# Side-chain replacements in a minibinder against a cupin protein

The target was a bacterial cupin type-2 domain-containing protein.

Target sequence: MKITHPGDLTSRRPPEDYFTGTVWLDPVIEAPAPARLQVARVSFEPGARTAWHTHPLGQTLYILSGCGLIQCEGDRVRTMKPGDVVWIPPGEKHWHGASPTTGMVHLAMQEMQNGVAAEWLEKVTDAQYAGRDG

Starting binder sequence: RLFLALKAMSKYEQVVYNIYRYLRDNGYRVESVEWEDRGDQYELDIKFVKDSGKSSKNGKNSKRKTRIYQLYLSEEEFIRVKKVLEELIEQ

Predicted structure:
Amino acid sequence: MKITHPGDLTSRRPPEDYFTGTVWLDPVIEAPAPARLQVARVSFEPGARTAWHTHPLGQTLYILSGCGLIQCEGDRVRTMKPGDVVWIPPGEKHWHGASPTTGMVHLAMQEMQNGVAAEWLEKVTDAQYAGRDG
Amino acid sequence: RLFLALKAMSKYEQVVYNIYRYLRDNGYRVESVEWEDRGDQYELDIKFVKDSGKSSKNGKNSKRKTRIYQLYLSEEEFIRVKKVLEELIEQ
């Protein structure tokens, strides 16, 4: 059994290809095989967001603080508030991030499938982020 | 040089082989393969790019499509997957 205290989590900047704006990633669980679970605490400054992406076995978000935005391909931008649970099904193309004026922190939880955690696609344009052009 | 049958490869190797073949058949090429030792696992990031033949507004700024596969592998899996990927790229 391992207990990690909040002050012992190591924040890092994620790869720039996966995000726009300032994002910090705190690995919470990176379970080795045969486990497949990954959990991260992700902190977004206002205006920051992921690229469009998918997870082979889906992703769960639990919103810890602030005001988040999320959009699935073909749908409108929606807000996320603290305490919200968001389930994103396997293969569903989406992005999420903070609102333009308020940062956001969430847990992200997903399972790897044969080692694959995610497929990262194009960055979210400013027009898409604002809810224009879809 | 790659003579492995799919049944001889682990599921981790098969997944990367299938991703590579699918994207190559759809006009993508591998732009980069990056990895990091995270202690209990290796992170492997495979970046594929495809130049779009249309929607260039300025002639010199061709749109490109990018797909990045993010994998987390044990050391043993990483060594095997990296070898398969390297052999595929060399062909």

All structures and binding outcomes described here were computed, not measured in experiments.

Round 1. For N26K, R38H and Y69F, the predicted binding verdict was favorable against the starting design. The binder's loop residue Arg38 had lain against target Arg12, pairing two positive charges. His38 kept the packing and hydrogen-bonded to target Arg12 and Glu30, plausibly relieving repulsion. Binder Phe69 lost the tyrosine's hydrogen bond to target Glu119 but still rested against it, while position 26 in helix 2 made no lasting contact. No replacement could be credited alone, and all three passed into the reference, the best design so far and the basis for each new round.

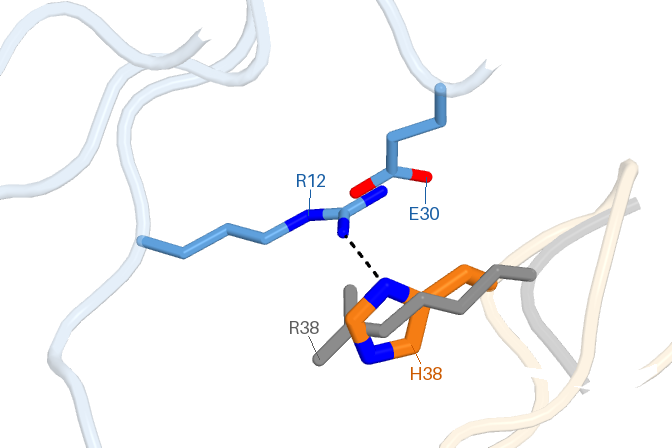
R38H beside target Arg12 and Glu30, with the old side chain gray, the new one orange and target residues blue. In every panel, a dashed line is a polar contact in that particular model; some don't hold up in repeat predictions, and the text doesn't count them.

Round 2. In this model, T66V, Q70Y and L73E appeared to leave the binder far worse at binding the target. No reliable complex emerged, and the reference stayed. All three lay in binder strand 3, where Thr66 and Leu73 had only grazed the target. Gln70 had paired its backbone with target Ala117 and Ala118 and hydrogen-bonded to Trp120, so a bulky ring there may have disrupted the pairing.

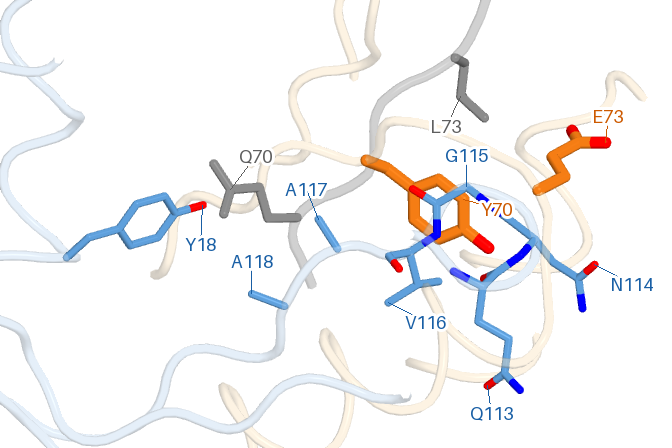
Q70Y and L73E, laid onto the reference pose, near target Tyr18 and Gln113 through Ala118.

Round 3. When Q41K, R67V and Y72I were applied, contact with the target was predicted to weaken greatly. The binder could not be placed with confidence. In its strand 3, Arg67 had formed a salt bridge with target Glu119, and Tyr72 had lain against target Gln38, Met112 and Ala117. Losing the charge, the broad ring or both could explain the decline.

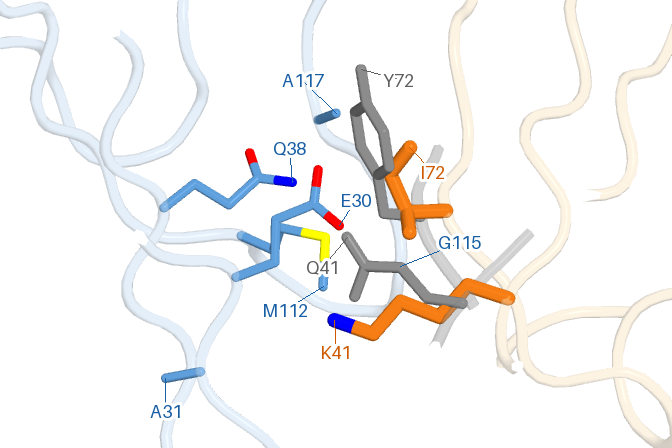
Y72I and Q41K near target Glu30, Gln38, Met112 and Ala117.

Round 4. The call for Y12T and K47R was that predicted binding went down. In binder helix 2, Tyr12 had covered target Asn114 and Gly115, whereas the smaller threonine reached only Asn114. Binder Val15 and Arg67 also lost their packing against target Val116 and Leu121, respectively. Since Arg47 preserved the salt bridge to target Asp17, the missing ring seemed the likelier cause.

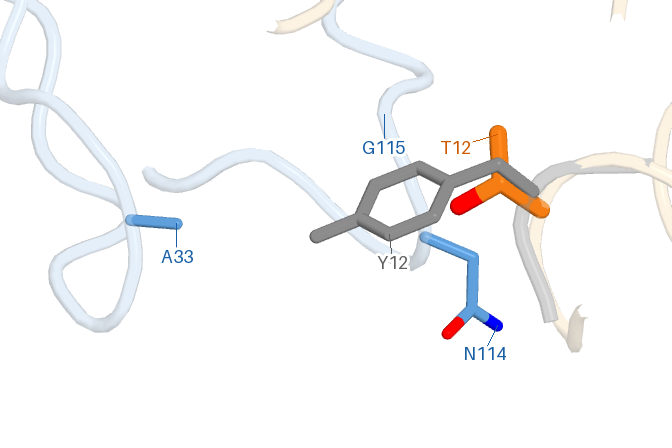
Y12T beside target Ala33, Asn114 and Gly115.

Round 5. For K11Q and L71V, the computed binding verdict was neutral, and neither was kept. In binder strand 3, valine touched target Gly115 and Val116 as leucine had, suggesting that a smaller aliphatic side chain sufficed. In helix 2, Gln11 only brushed target Asn114, against which lysine had packed.

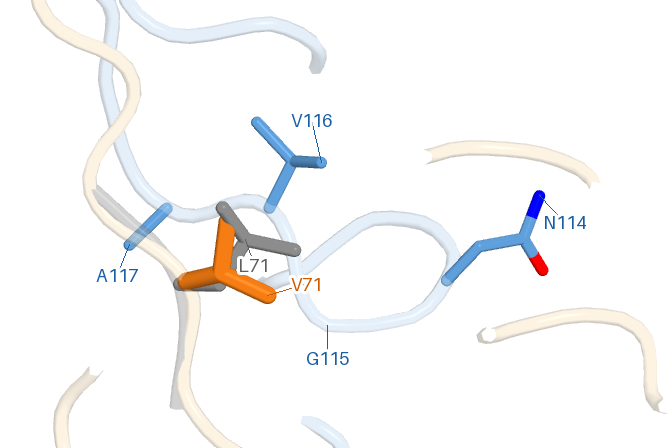
L71V beside target Asn114 through Ala117.

Round 6. As modelled, R67Q and L71Y appeared to leave the binder much poorer at binding, with no dependable bound arrangement. Neutral glutamine could not reproduce binder Arg67's salt bridge to target Glu119. Tyrosine also brought a large ring to where leucine had met target Gly115 and Val116, so either replacement might have been responsible.

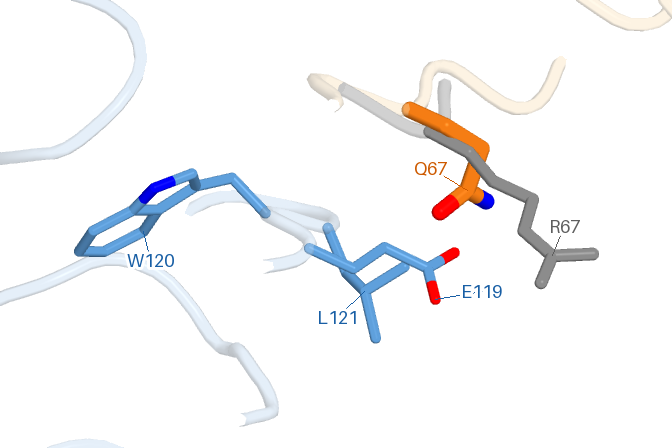
R67Q, laid onto the reference pose, near target Glu119, Trp120 and Leu121.

Round 7. With I68V and L71Y applied, binding was expected to weaken sharply. In binder strand 3, Val68 kept the backbone hydrogen bond to target Trp120 and the packing against Tyr18, but no longer reached Asp17. Tyr71 still met target Gly115 and Val116, while binder Val15 lost its contact with Val116. A second large decline involving L71Y hinted that the ring fitted poorly, although it was never tested alone.

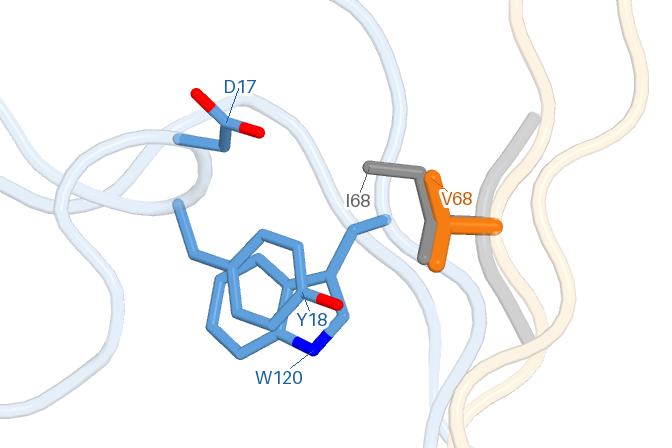
I68V beside target Asp17, Tyr18 and Trp120.

Round 8. The call for K11R and T66E was that modelled binding fell steeply. Binder Arg11 kept its packing against target Asn114 and added a hydrogen bond, while Glu66, like threonine, only skimmed the target. These contacts did not explain the loss, though repulsion between binder Glu66 and nearby target Glu122 was a possibility.

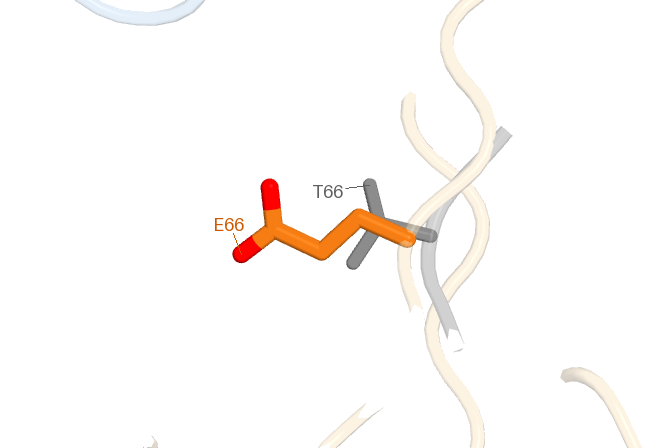
T66E, with no target residue near enough to be drawn.

Round 9. For E43P, I68F and E77W, the predicted verdict on binding was strongly unfavorable. No trustworthy complex was found. Proline lacks a backbone amide hydrogen and may have distorted binder strand 2, while phenylalanine may have crowded the site where Ile68 had met target Asp17 and Tyr18. Glu77, in binder helix 3, had made no persistent target contact.

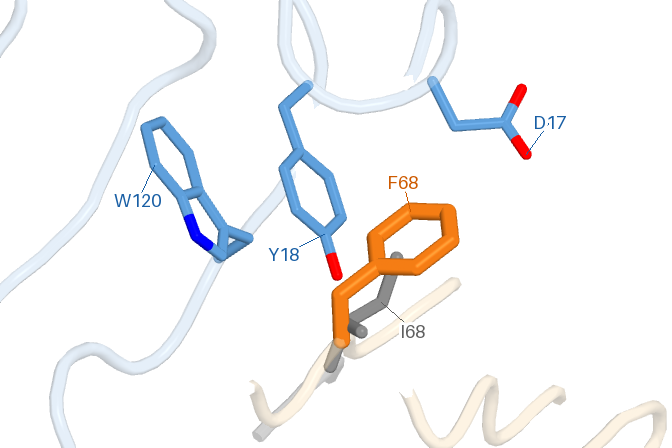
I68F beside target Asp17, Tyr18 and Trp120.

Round 10. In this model, K11H and Y72H appeared to make the binder worse at binding. His72 kept the backbone hydrogen bond to target Gly115 and gained a hydrogen bond to Gln38, but lost the packing against Ala117. Binder His11 scarcely reached target Asn114. The added polar contact apparently did not repay the reduced packing.

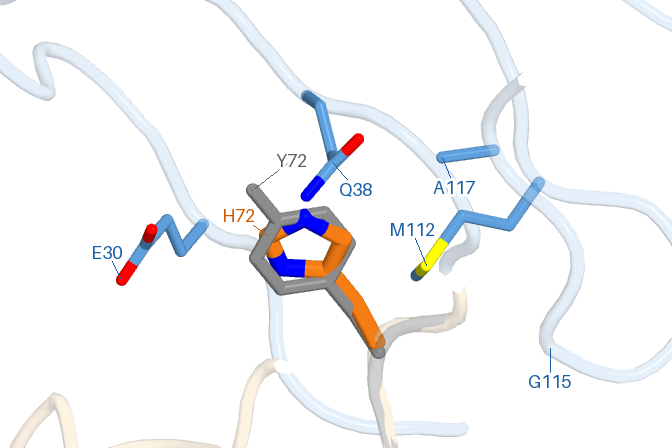
Y72H among target Gln38, Met112, Gly115 and Ala117.

Round 11. When K47R and L71S were applied, the hold on the target was predicted to weaken. Arg47, in binder strand 2, again preserved the salt bridge to target Asp17, but small, polar Ser71 only grazed target Gly115 and Val116. Binder Val15, His38 and Ile68 also lost contacts. Alongside the tolerated valine, this suggested that position 71 needed some nonpolar bulk, although K47R had now appeared in two declines and could not be cleared.

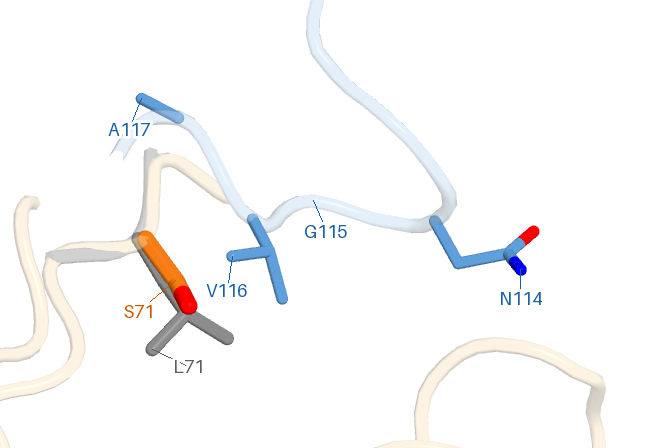
L71S beside target Asn114 through Ala117.

Round 12. The call for V15K and R67E was that computed binding went far down, leaving the binder's placement uncertain. Val15 in helix 2 had nestled against target Asn114 and Val116, a site probably ill suited to a long, charged lysine. R67E reversed the charge facing target Glu119, likely turning attraction into repulsion.

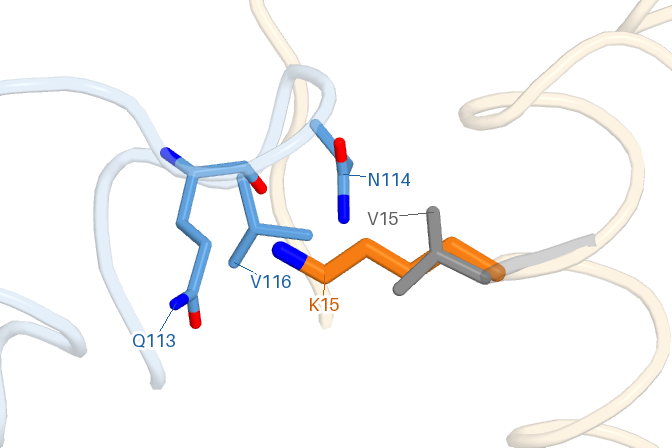
V15K, laid onto the reference pose, near target Gln113, Asn114 and Val116.

Round 13. For Q70F and Y72V, the modelled binding verdict was heavily unfavorable, and no convincing complex formed. Phenylalanine lacked the polar side chain of binder Gln70, which had hydrogen-bonded to target Trp120. Valine was probably too short to span target Gln38, Met112 and Ala117 as Tyr72 had. This echoed rounds 2 and 3 without separating the two effects.

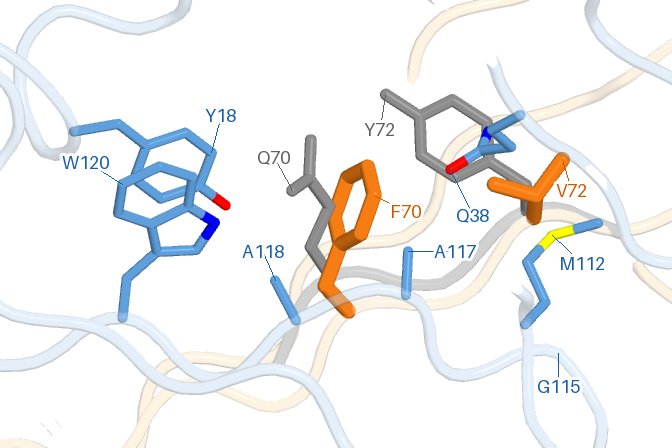
Q70F and Y72V, laid onto the reference pose, near target Tyr18, Gln38, Met112 and Trp120.

Round 14. In the prediction, D45G and Y72R appeared to leave the binder far less able to bind. Its position on the target was unresolved. Glycine removed the side chain that had hydrogen-bonded to target Tyr18 and may have loosened binder strand 2. Arginine substituted a flexible, charged chain for the ring that had covered target Met112 and Ala117.

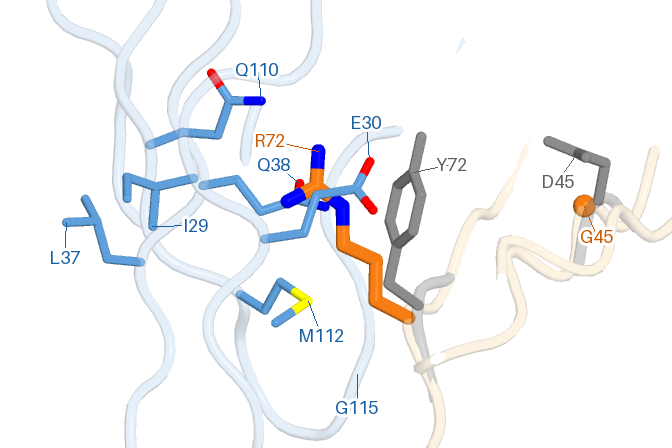
Y72R and D45G, laid onto the reference pose, with target Glu30, Gln38, Met112 and Gly115.

Round 15. When Q41L and E77N were applied, contact with the target was predicted to strengthen. The binder's loop residue Gln41 had rested against target Glu30, and leucine kept that contact while also reaching Pro32, whose nonpolar ring suits a hydrophobic partner. Binder position 77 made no lasting contact before or after, so Q41L was the likelier contributor, though unproven. Both were carried into the new reference.

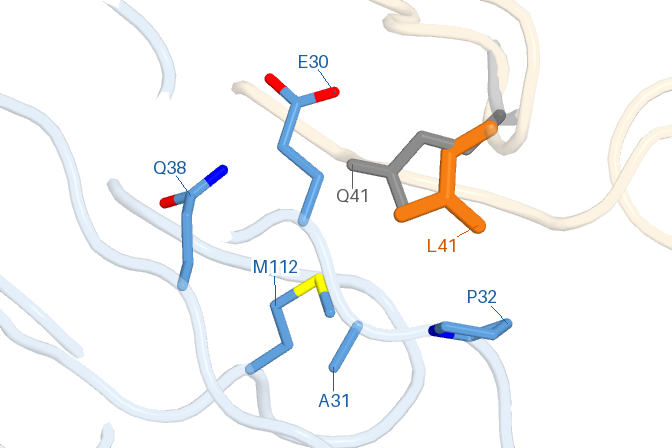
Q41L near target Glu30, Ala31 and Pro32.

Round 16. The call for H38E and F69A was that predicted binding dropped far below that of the new reference. No reliable pose remained. Binder His38 had packed against and hydrogen-bonded to target Glu30, which a glutamate would probably repel. Alanine also removed the strand 3 ring that had leaned on target Glu119.

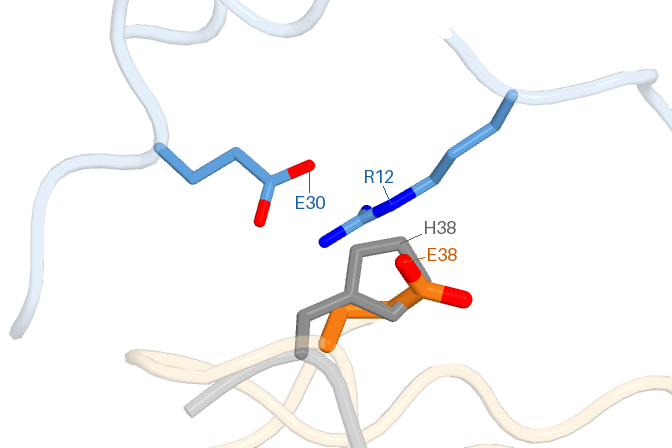
H38E, laid onto the reference pose, beside target Arg12 and Glu30.

Round 17. For L41Y and D45Q, the computed binding verdict was strongly unfavorable, with no well-defined complex. Tyrosine may have been too bulky where binder Leu41 had met target Glu30 and Pro32. Glutamine, longer than aspartate and uncharged, may have disturbed the hydrogen bond from binder position 45 to target Tyr18.

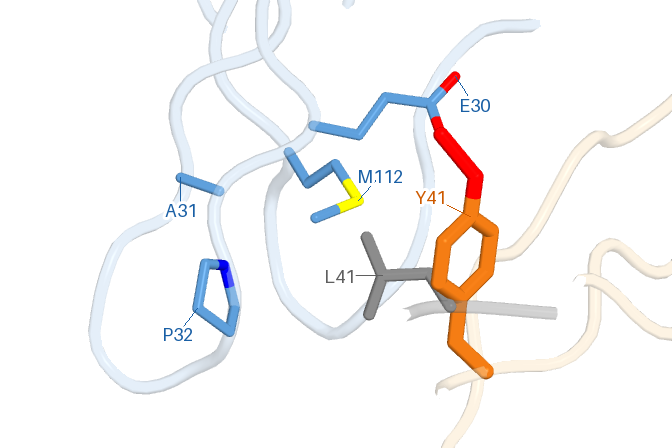
L41Y near target Glu30, Ala31, Pro32 and Met112.

Round 18. In this model, E43H and D45E appeared to leave the binder much worse at binding, and it could not be positioned reliably. Binder Glu43 had only brushed target Pro15 and Tyr18. D45E kept the charge but lengthened the side chain, suggesting that the hydrogen bond to target Tyr18 depended on reach, although an effect of His43 remained possible.

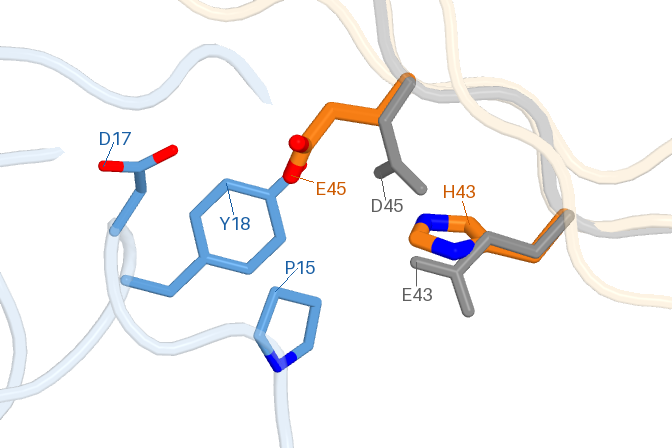
E43H and D45E, laid onto the reference pose, near target Pro15, Asp17 and Tyr18.

Round 19. With D45Y and Y72F applied, binding was expected to weaken. Binder Phe72 reproduced the tyrosine's contacts, whereas Tyr45 exchanged the hydrogen bond to target Tyr18 for packing against Pro15 and Tyr18. Binder His38 and Ile68 also lost touch with target Glu30 and Asp17, respectively. The contacts pointed more toward D45Y, and neither replacement was kept.

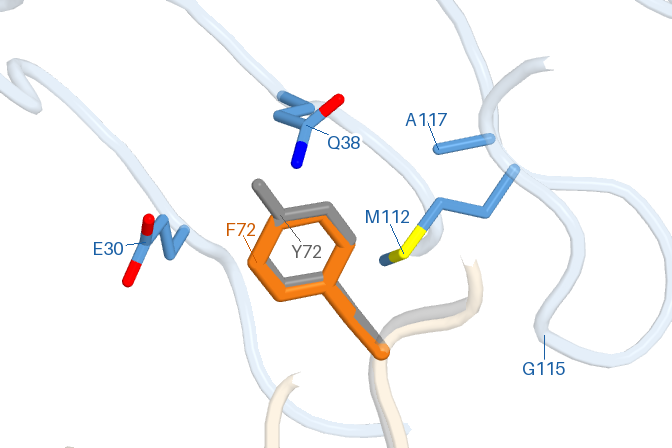
Y72F among target Gln38, Met112, Gly115 and Ala117.

The best design overall was the reference from round 15, carrying N26K, R38H, Q41L, Y69F and E77N. It had a confidently modelled interface and was predicted to bind better than the starting design.

Final binder sequence: RLFLALKAMSKYEQVVYNIYRYLRDKGYRVESVEWEDHGDLYELDIKFVKDSGKSSKNGKNSKRKTRIFQLYLSEENFIRVKKVLEELIEQ

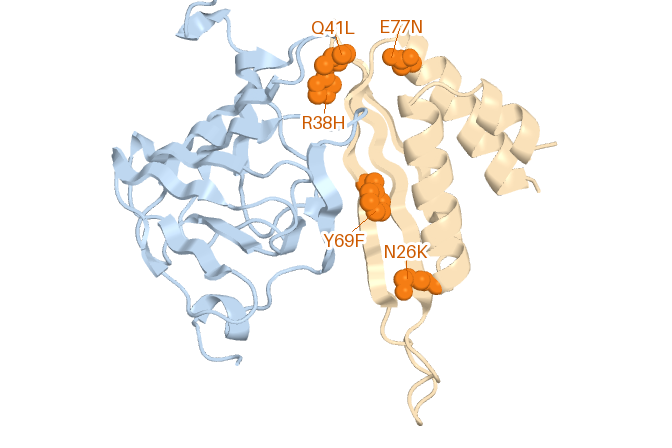
The whole final complex, with the target pale blue, the binder pale orange and side chains that differ from the start as orange spheres.

The predictions favored a binder whose strand 3 paired with the target backbone from Gly115 to Trp120, through binder positions 68, 70 and 72. Along that strand, they favored a positive Arg67 opposite target Glu119, isoleucine at 68, phenylalanine at 69, a polar glutamine at 70, leucine or valine at 71, and a six-membered aromatic ring at 72. In helix 2, Lys11, Tyr12 and Val15 covered target Asn114 through Val116. In strand 2, the short Asp45 hydrogen-bonded to target Tyr18, and Lys47 paired with target Asp17. The favored binder loop offered His38 to target Glu30 and a hydrophobic Leu41 to target Pro32.

Because replacements always came in groups, the preference at any one position remained an inference. Taken together, the predictions favored avoiding acidic side chains at binder positions 38, 66 and 67, lysine at 15, proline in strand 2, and aromatic rings at 41, 68, 70 and 71. They also argued against replacing Asp45 or giving up the rings at 12, 69 and 72.